The starting design is a 117-residue nanobody modelled against a glycosyltransferase from Planctomycetota.

Target sequence: MNTEMSTHGHNCVLLFARSPTRGQVKTRLAAEIGEESAAGLYKCFVEDSVSLIESLDAERKVCYHPAEAKSEFSGWLGEQHRYAPQQGDNLGERLKNAFSDAFGKGFAKVAAIGSDSPDLPVEFLQQAFGELASHDTVIGPSSDGGYYLIGFSRSSFLPDAFDNIAWGSDAVFEQTVCMLRQHGLTVRLLPLWHDIDTAADLKSLLLRTKNTPFEKSKTYLCLKSDGLWSALNV

Starting nanobody: QVQLQESGGGLVQAGGSLRLSCKASGILVGNSIMTWYRQAPGKERELVALITYSGFTTTVDSVKGRFTISRDNVQNTVYLEMNNLKPEDTAVYYCNAYDRSSKLEYWGQGTQVTVSS

This is the structural model for those sequences.
Amino acid sequence: MNTEMSTHGHNCVLLFARSPTRGQVKTRLAAEIGEESAAGLYKCFVEDSVSLIESLDAERKVCYHPAEAKSEFSGWLGEQHRYAPQQGDNLGERLKNAFSDAFGKGFAKVAAIGSDSPDLPVEFLQQAFGELASHDTVIGPSSDGGYYLIGFSRSSFLPDAFDNIAWGSDAVFEQTVCMLRQHGLTVRLLPLWHDIDTAADLKSLLLRTKNTPFEKSKTYLCLKSDGLWSALNV
Amino acid sequence: QVQLQESGGGLVQAGGSLRLSCKASGILVGNSIMTWYRQAPGKERELVALITYSGFTTTVDSVKGRFTISRDNVQNTVYLEMNNLKPEDTAVYYCNAYDRSSKLEYWGQGTQVTVSS
């Protein structure tokens, strides 16, 4: 058999993650449950996100921040993963550079996800790569007005999709979709999903994952075992 | 108590039109992301259209130009205007609300749309 089956294996998922430094991650959640607990929980989010992408039939890359944290990430998450620093002065530049690098390495379909949705179904990632077989772009809208996933085929990659975005606002998804469509790109939508940034988000997470395999996740176990239930008033 | 009540489904011939309504109580549609999903027999549920907090609307490409989502904040109702219907549009259509204040998601019971050839 020829190796052109490997174009199907030319899918790449980019996981964007930050070093779980106390006081610098999940600061809104930290105000409710304390900085140590918030950082520990974020650490679990990243570990569950890595487990998610390990289960996917795609190449994976952990895009870490800050740029000097490679040894921290590889020691934490394992030497078996690809690691690259997030490069750029803002999230848009970091996304643009990460996609450009992946396409430059020959990947035909690339999707980026964040680390704030620990219960993200693997089926959404599978659907994203399936949609990119015949469509230009795929986007997963987040309930906070951003997106939890954005993906491109190589032939349709639009670096401008990351320009002039009000990052951190509830307009991010809208602005991105408008840019893609203004450039004549098709946009496939995944189901709406949810980032975890506050104690209310955690309560919602626990409600929607009750009696699911997520109860075996590091995130769920962390919430049950460390007195976080008391801090969440559940 | 939050409730979403869909209406306006039914049987229609190909090329025809329907208008689905989703009347909300217990939440404000203007403070929610409102989404229409559909599920055809034997298929996964799929997003069809959404309207954001600011009123930005979008539809999936398969229904682009044929379906329009809209919102009436006074009547607290979201609509899906469906034109030029095709047999492949046959599905149960569900209204979904994500309320920004409670951070909770709500579903309607669904309304059947059947498009005959």

The nanobody's CDR2 loop lies along the target helix carrying Phe173, Glu174 and Arg181, while CDR3 reaches the target's Asp170, His194 and Asp201. CDR1 and the framework cover the target's surface around Leu189 and Leu192. Residues are numbered sequentially along each chain, not by an antibody scheme. All structures and binding effects here are inferred by computation, not observed in experiments.

## Trial 1: Leu50Ala

Leu50, in CDR2, rests against the target's Phe173. Shortening it to alanine is predicted to diminish affinity sharply. No reliable pose emerges, perhaps because a lone methyl group leaves a hydrophobic gap.

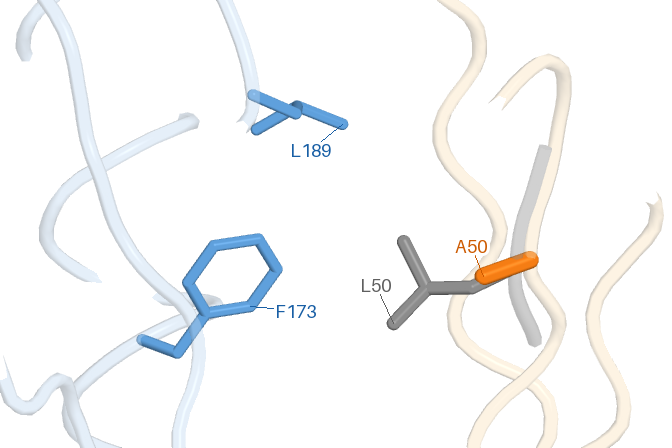
Leu50Ala, with the old side chain in gray, the new one in orange, and the target's Phe173 and Leu189 in blue. Each close-up shows one of several predicted models, with close polar atoms joined by dashes; the description keeps to bonds found in a majority of the models.

## Trial 2: Arg100Asn

Arg100, in CDR3, forms a salt bridge with the target's Asp170. Scoring Arg100Asn predicts much poorer binding. The model cannot place this variant with confidence. Asparagine is short and neutral, so the missing charge pair is a likely cause.

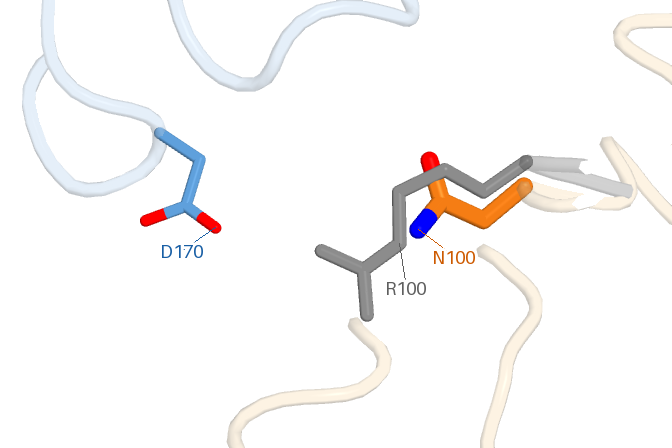
Arg100Asn, overlaid on the earlier pose beside the target's Asp170.

## Trial 3: Lys103Pro

Lys103, also in CDR3, touches the target's Ala200, pairs with its Asp201 and makes a backbone hydrogen bond to its Ser204. In simulations, the proline variant is predicted to bind far less favorably than the starting design. Its pose is uncertain. Proline removes the charge and constrains the backbone, and either could matter.

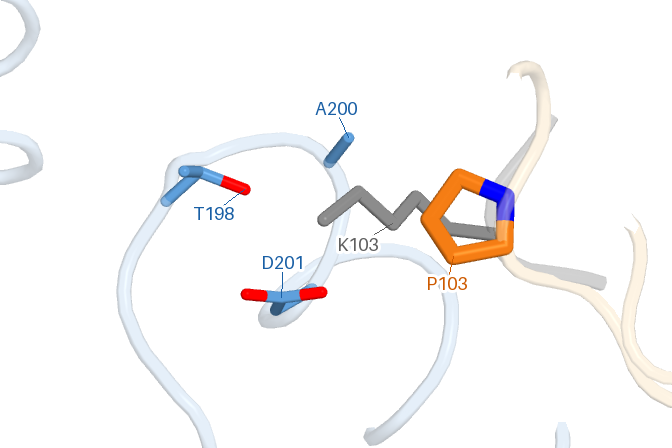
Lys103Pro, overlaid on the earlier pose near the target's Thr198, Ala200 and Asp201.

## Trial 4: Phe56Trp

Phe56, in CDR2, lies across the target's Phe173, Glu174, Val177 and Cys178. Tryptophan here seems to enhance predicted affinity, and this variant becomes the current lead. The larger ring meets the same residues, probably covering the helix more fully, although the binder's Leu50 loses touch with the target's Phe173.

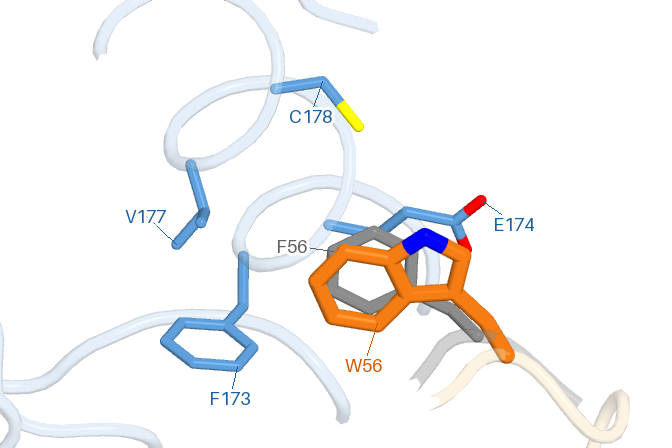
Phe56Trp with the target's Phe173, Glu174, Val177 and Cys178.

## Trial 5: Tyr98Glu

Tyr98, in CDR3, sits against the target's Ser143 and His194. Scoring Tyr98Glu predicts much poorer binding than the current lead's. There is no dependable pose to inspect, but a carboxylate is plausibly a poor substitute for a broad packing ring.

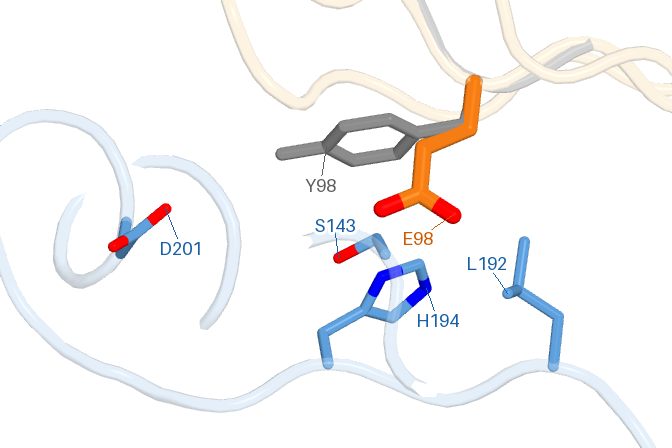
Tyr98Glu, overlaid on the earlier pose near the target's Ser143 and His194.

## Trial 6: Tyr53Leu

Tyr53, in CDR2, hydrogen-bonds to the backbone of the target's Ser143. In the modelled complex, the leucine variant binds about as favorably as the current lead, so tyrosine stays. Leucine finds no lasting contact, suggesting that the hydrogen bond adds little.

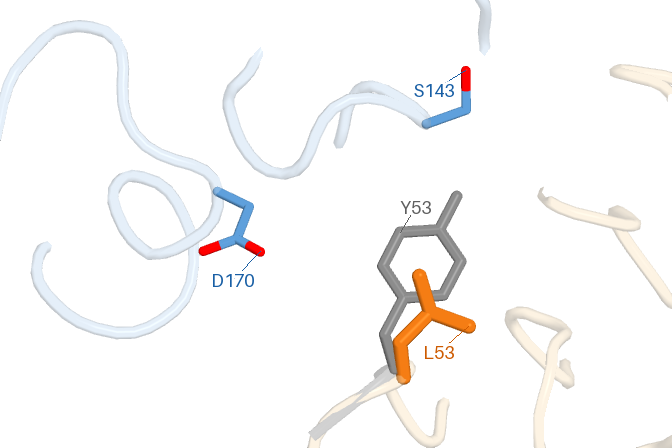
Tyr53Leu with the target's Ser143 and Asp170.

## Trial 7: Leu50Trp

In the current lead, Leu50 leans on the target's Pro141. Leu50Trp appears to diminish computed affinity greatly. The complex has no convincing pose, and the bulky indole may simply not fit.

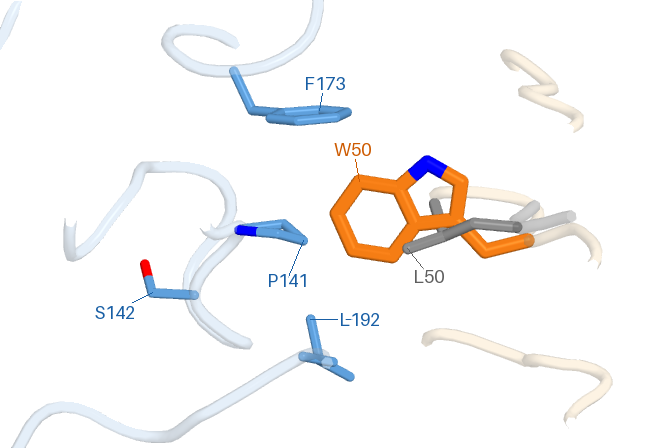
Leu50Trp among the target's Pro141, Ser142, Phe173 and Leu192.

## Trial 8: Tyr98Asp

Aspartate replaces the Tyr98 ring that meets the target's Ser143 and His194. The calculations predict much poorer binding. The pose is unresolved, and as with glutamate, lost packing and the cost of burying a charge may both contribute.

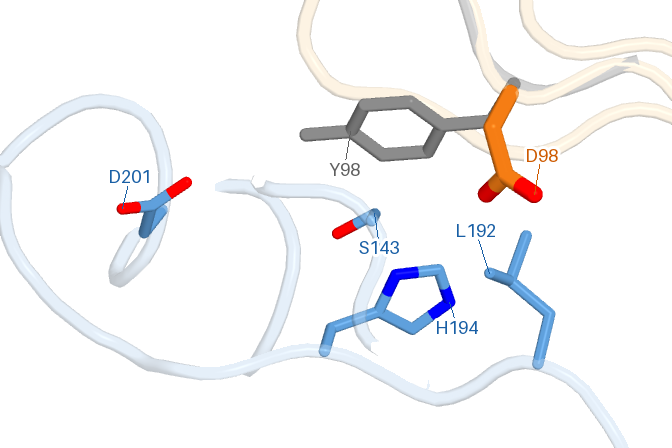
Tyr98Asp, overlaid on the earlier pose near the target's Ser143, His194 and Asp201.

## Trial 9: Lys103Leu

Leucine replaces Lys103, which contacts the target's Ala200, Asp201 and Ser204. From simulations, this variant is expected to bind far less favorably than the current lead. Leucine keeps the packing and the backbone hydrogen bond but loses the salt bridge to the target's Asp201, which points to the positive charge as the valuable feature.

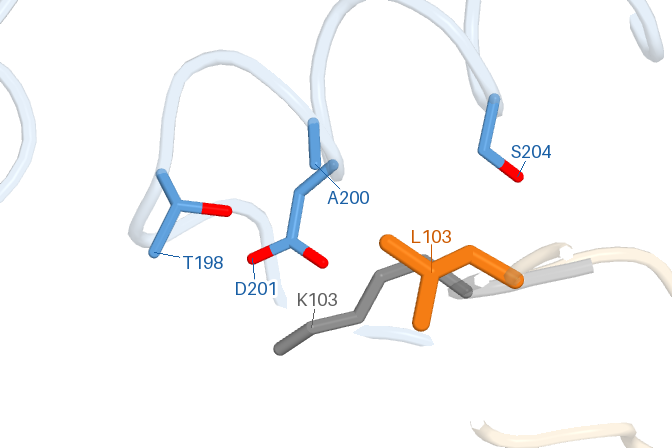
Lys103Leu with the target's Ala200, Asp201 and Ser204.

## Trial 10: Glu105Met

Glu105, in CDR3, only grazes the target's His194. Methionine is predicted to enhance affinity, and it joins Trp56 in the current lead. It settles against the target's Leu192, Trp193 and His194, while the binder's Lys103 gains packing against the target's Asp201. A flexible, nonpolar chain probably suits this largely hydrophobic stretch better than a carboxylate does.

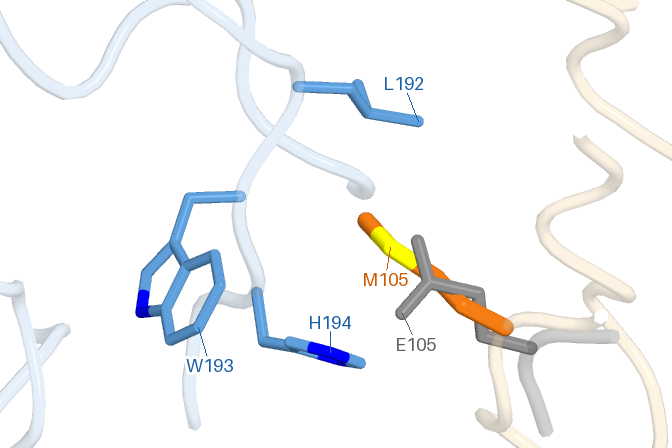
Glu105Met with the target's Leu192, Trp193 and His194.

## Trial 11: Leu50Glu

This mutation puts a charge where Leu50 touches the target's Pro141. Scoring it predicts much poorer binding. No trustworthy pose results, possibly because glutamate would have to shed water in nonpolar surroundings.

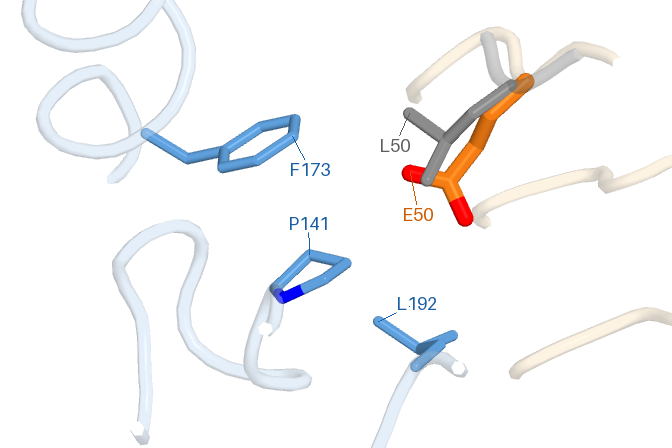
Leu50Glu, overlaid on the earlier pose near the target's Pro141, Phe173 and Leu192.

## Trial 12: Tyr98Leu

Leucine takes the place of Tyr98 beside the target's Ser143 and His194. In simulations, the variant is predicted to bind less favorably than the current lead. Leucine touches the target's Ser143 and Leu192 but misses its His194, so nonpolar bulk seems to replace only part of what the ring provides.

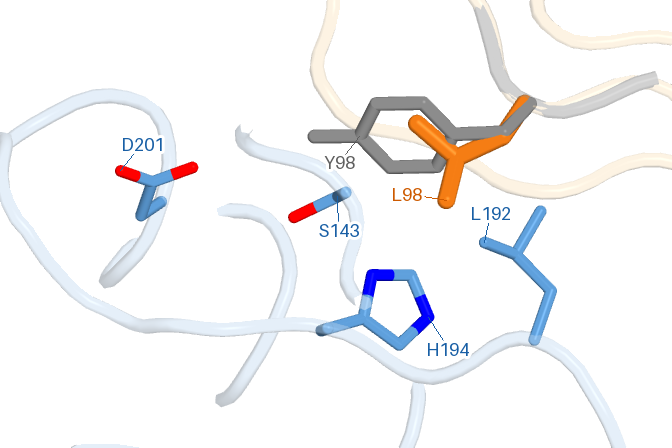
Tyr98Leu with the target's Ser143, Leu192 and His194.

## Trial 13: Tyr98Gln

Glutamine is a polar but neutral replacement for the same ring against the target's Ser143 and His194. It seems to diminish predicted affinity severely. The pose is again uncertain, which suggests that charge alone does not explain the acidic variants' results.

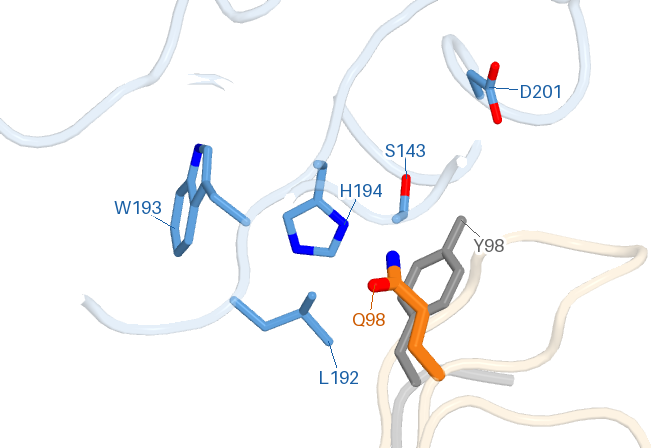
Tyr98Gln with the target's Ser143, Leu192, Trp193 and His194.

## Trial 14: Met105Pro

Met105 lies along the target's Leu192, Trp193 and His194. Scoring Met105Pro predicts much poorer binding. Proline merely brushes that histidine, and the binder's Lys103 loses its packing against the target's Asp201. A new contact between the binder's Leu104 and the target's Leu207 apparently cannot offset proline's short reach and rigid backbone.

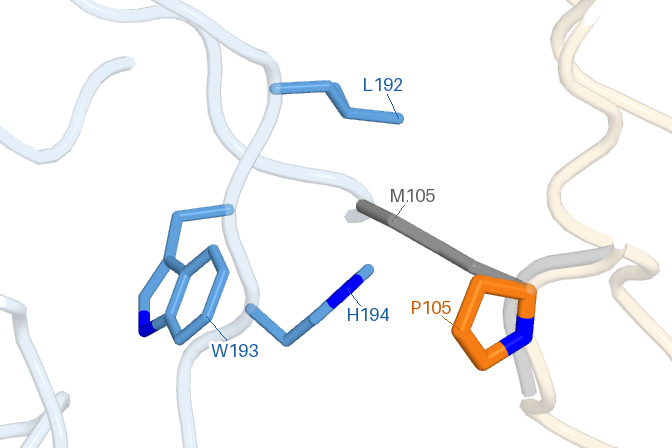
Met105Pro with the target's Leu192, Trp193 and His194.

## Trial 15: Trp56Lys

Trp56 covers the target's Phe173, Glu174, Val177 and Cys178. From simulations of the complex, the lysine variant is expected to bind less favorably than the current lead. Lysine forms a salt bridge with the target's Glu174 but gives up the rest of the patch, and the binder's Thr58 loses its hydrogen bond to the target's Arg181. Broad coverage seems worth more here than a charge pair.

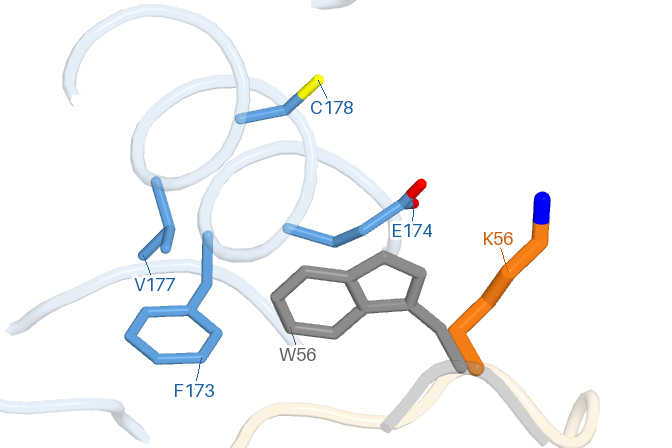
Trp56Lys with the target's Phe173, Glu174, Val177 and Cys178.

## Trial 16: Leu50Ile

Leu50, against the target's Pro141, becomes its isomer isoleucine. The mutation is predicted to enhance affinity and enters the current lead. Isoleucine reaches both Pro141 and Phe173 on the target. Nearby, the binder's Thr52 and Tyr53 gain packing against the target's Phe173 and Asp170 respectively, and the binder's Ser54 regains a hydrogen bond to the target's Glu174 seen in the starting design. Branching closer to the backbone may help seat the whole loop.

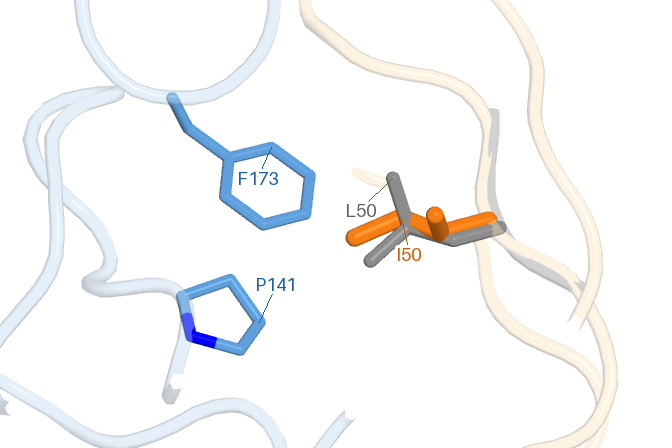
Leu50Ile with the target's Pro141 and Phe173.

## Trial 17: Ser54Gly

Ser54Gly removes the CDR2 hydroxyl that bonds to the target's Glu174. Scoring predicts essentially unchanged binding, so serine stays. Glycine makes no persistent contact, and the binder's Thr52 parts from the target's Phe173. The contacts do not explain why these losses cost so little.

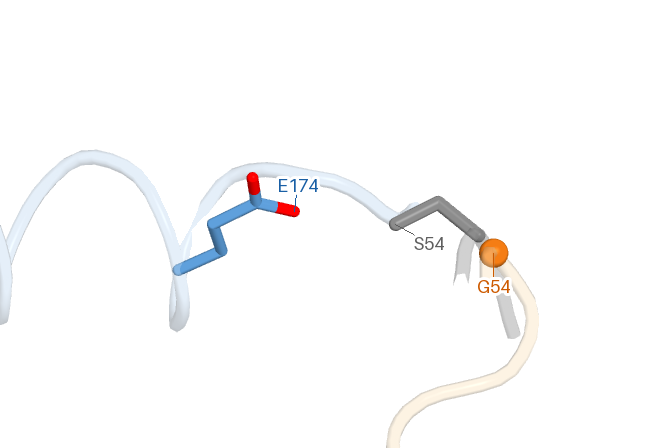
Ser54Gly with the target's Glu174.

## The final design

The best design combines Leu50Ile, Phe56Trp and Glu105Met. It is predicted to bind far better than the starting nanobody, through a confidently modelled interface.

Final nanobody: QVQLQESGGGLVQAGGSLRLSCKASGILVGNSIMTWYRQAPGKERELVAIITYSGWTTTVDSVKGRFTISRDNVQNTVYLEMNNLKPEDTAVYYCNAYDRSSKLMYWGQGTQVTVSS

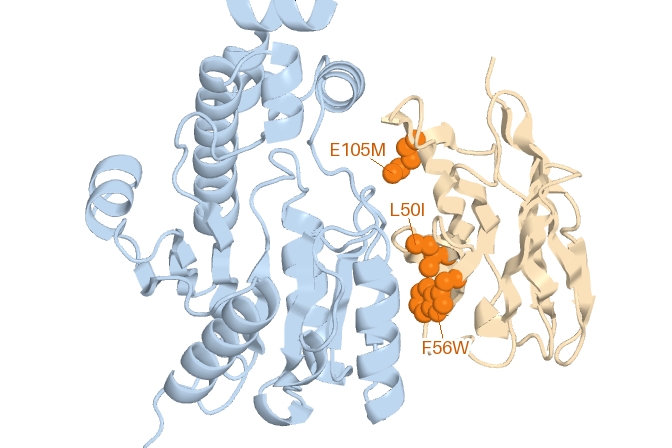
The final complex, with the target in pale blue, the binder in pale orange, and the Leu50Ile, Phe56Trp and Glu105Met side chains as orange spheres.

## What this target wants

The predictions favor well-fitted nonpolar side chains at binder positions 50, 56 and 105. Position 50, facing the target's Pro141 and Phe173, prefers a medium aliphatic residue, with isoleucine the best tried and alanine, tryptophan and glutamate all far worse. Position 56 favors a large aromatic over lysine. Position 105 favors methionine's reach toward the target's Leu192 and His194. Nearby, position 98 appears to need its ring, since tyrosine beats leucine and far outperforms the polar replacements tried.

The predictions also favor keeping the binder's Arg100 and Lys103 near the target's Asp170 and Asp201, although the final model shows that lysine packing against its partner rather than forming a salt bridge. The binder's Tyr53 and Ser54 each tolerate the replacement tried, while its framework contacts, including Tyr37 and Asp61, remain untested. The changes to avoid are those that trade packing for polarity, neutralize either of those CDR3 charges, or put proline at binder position 103 or 105.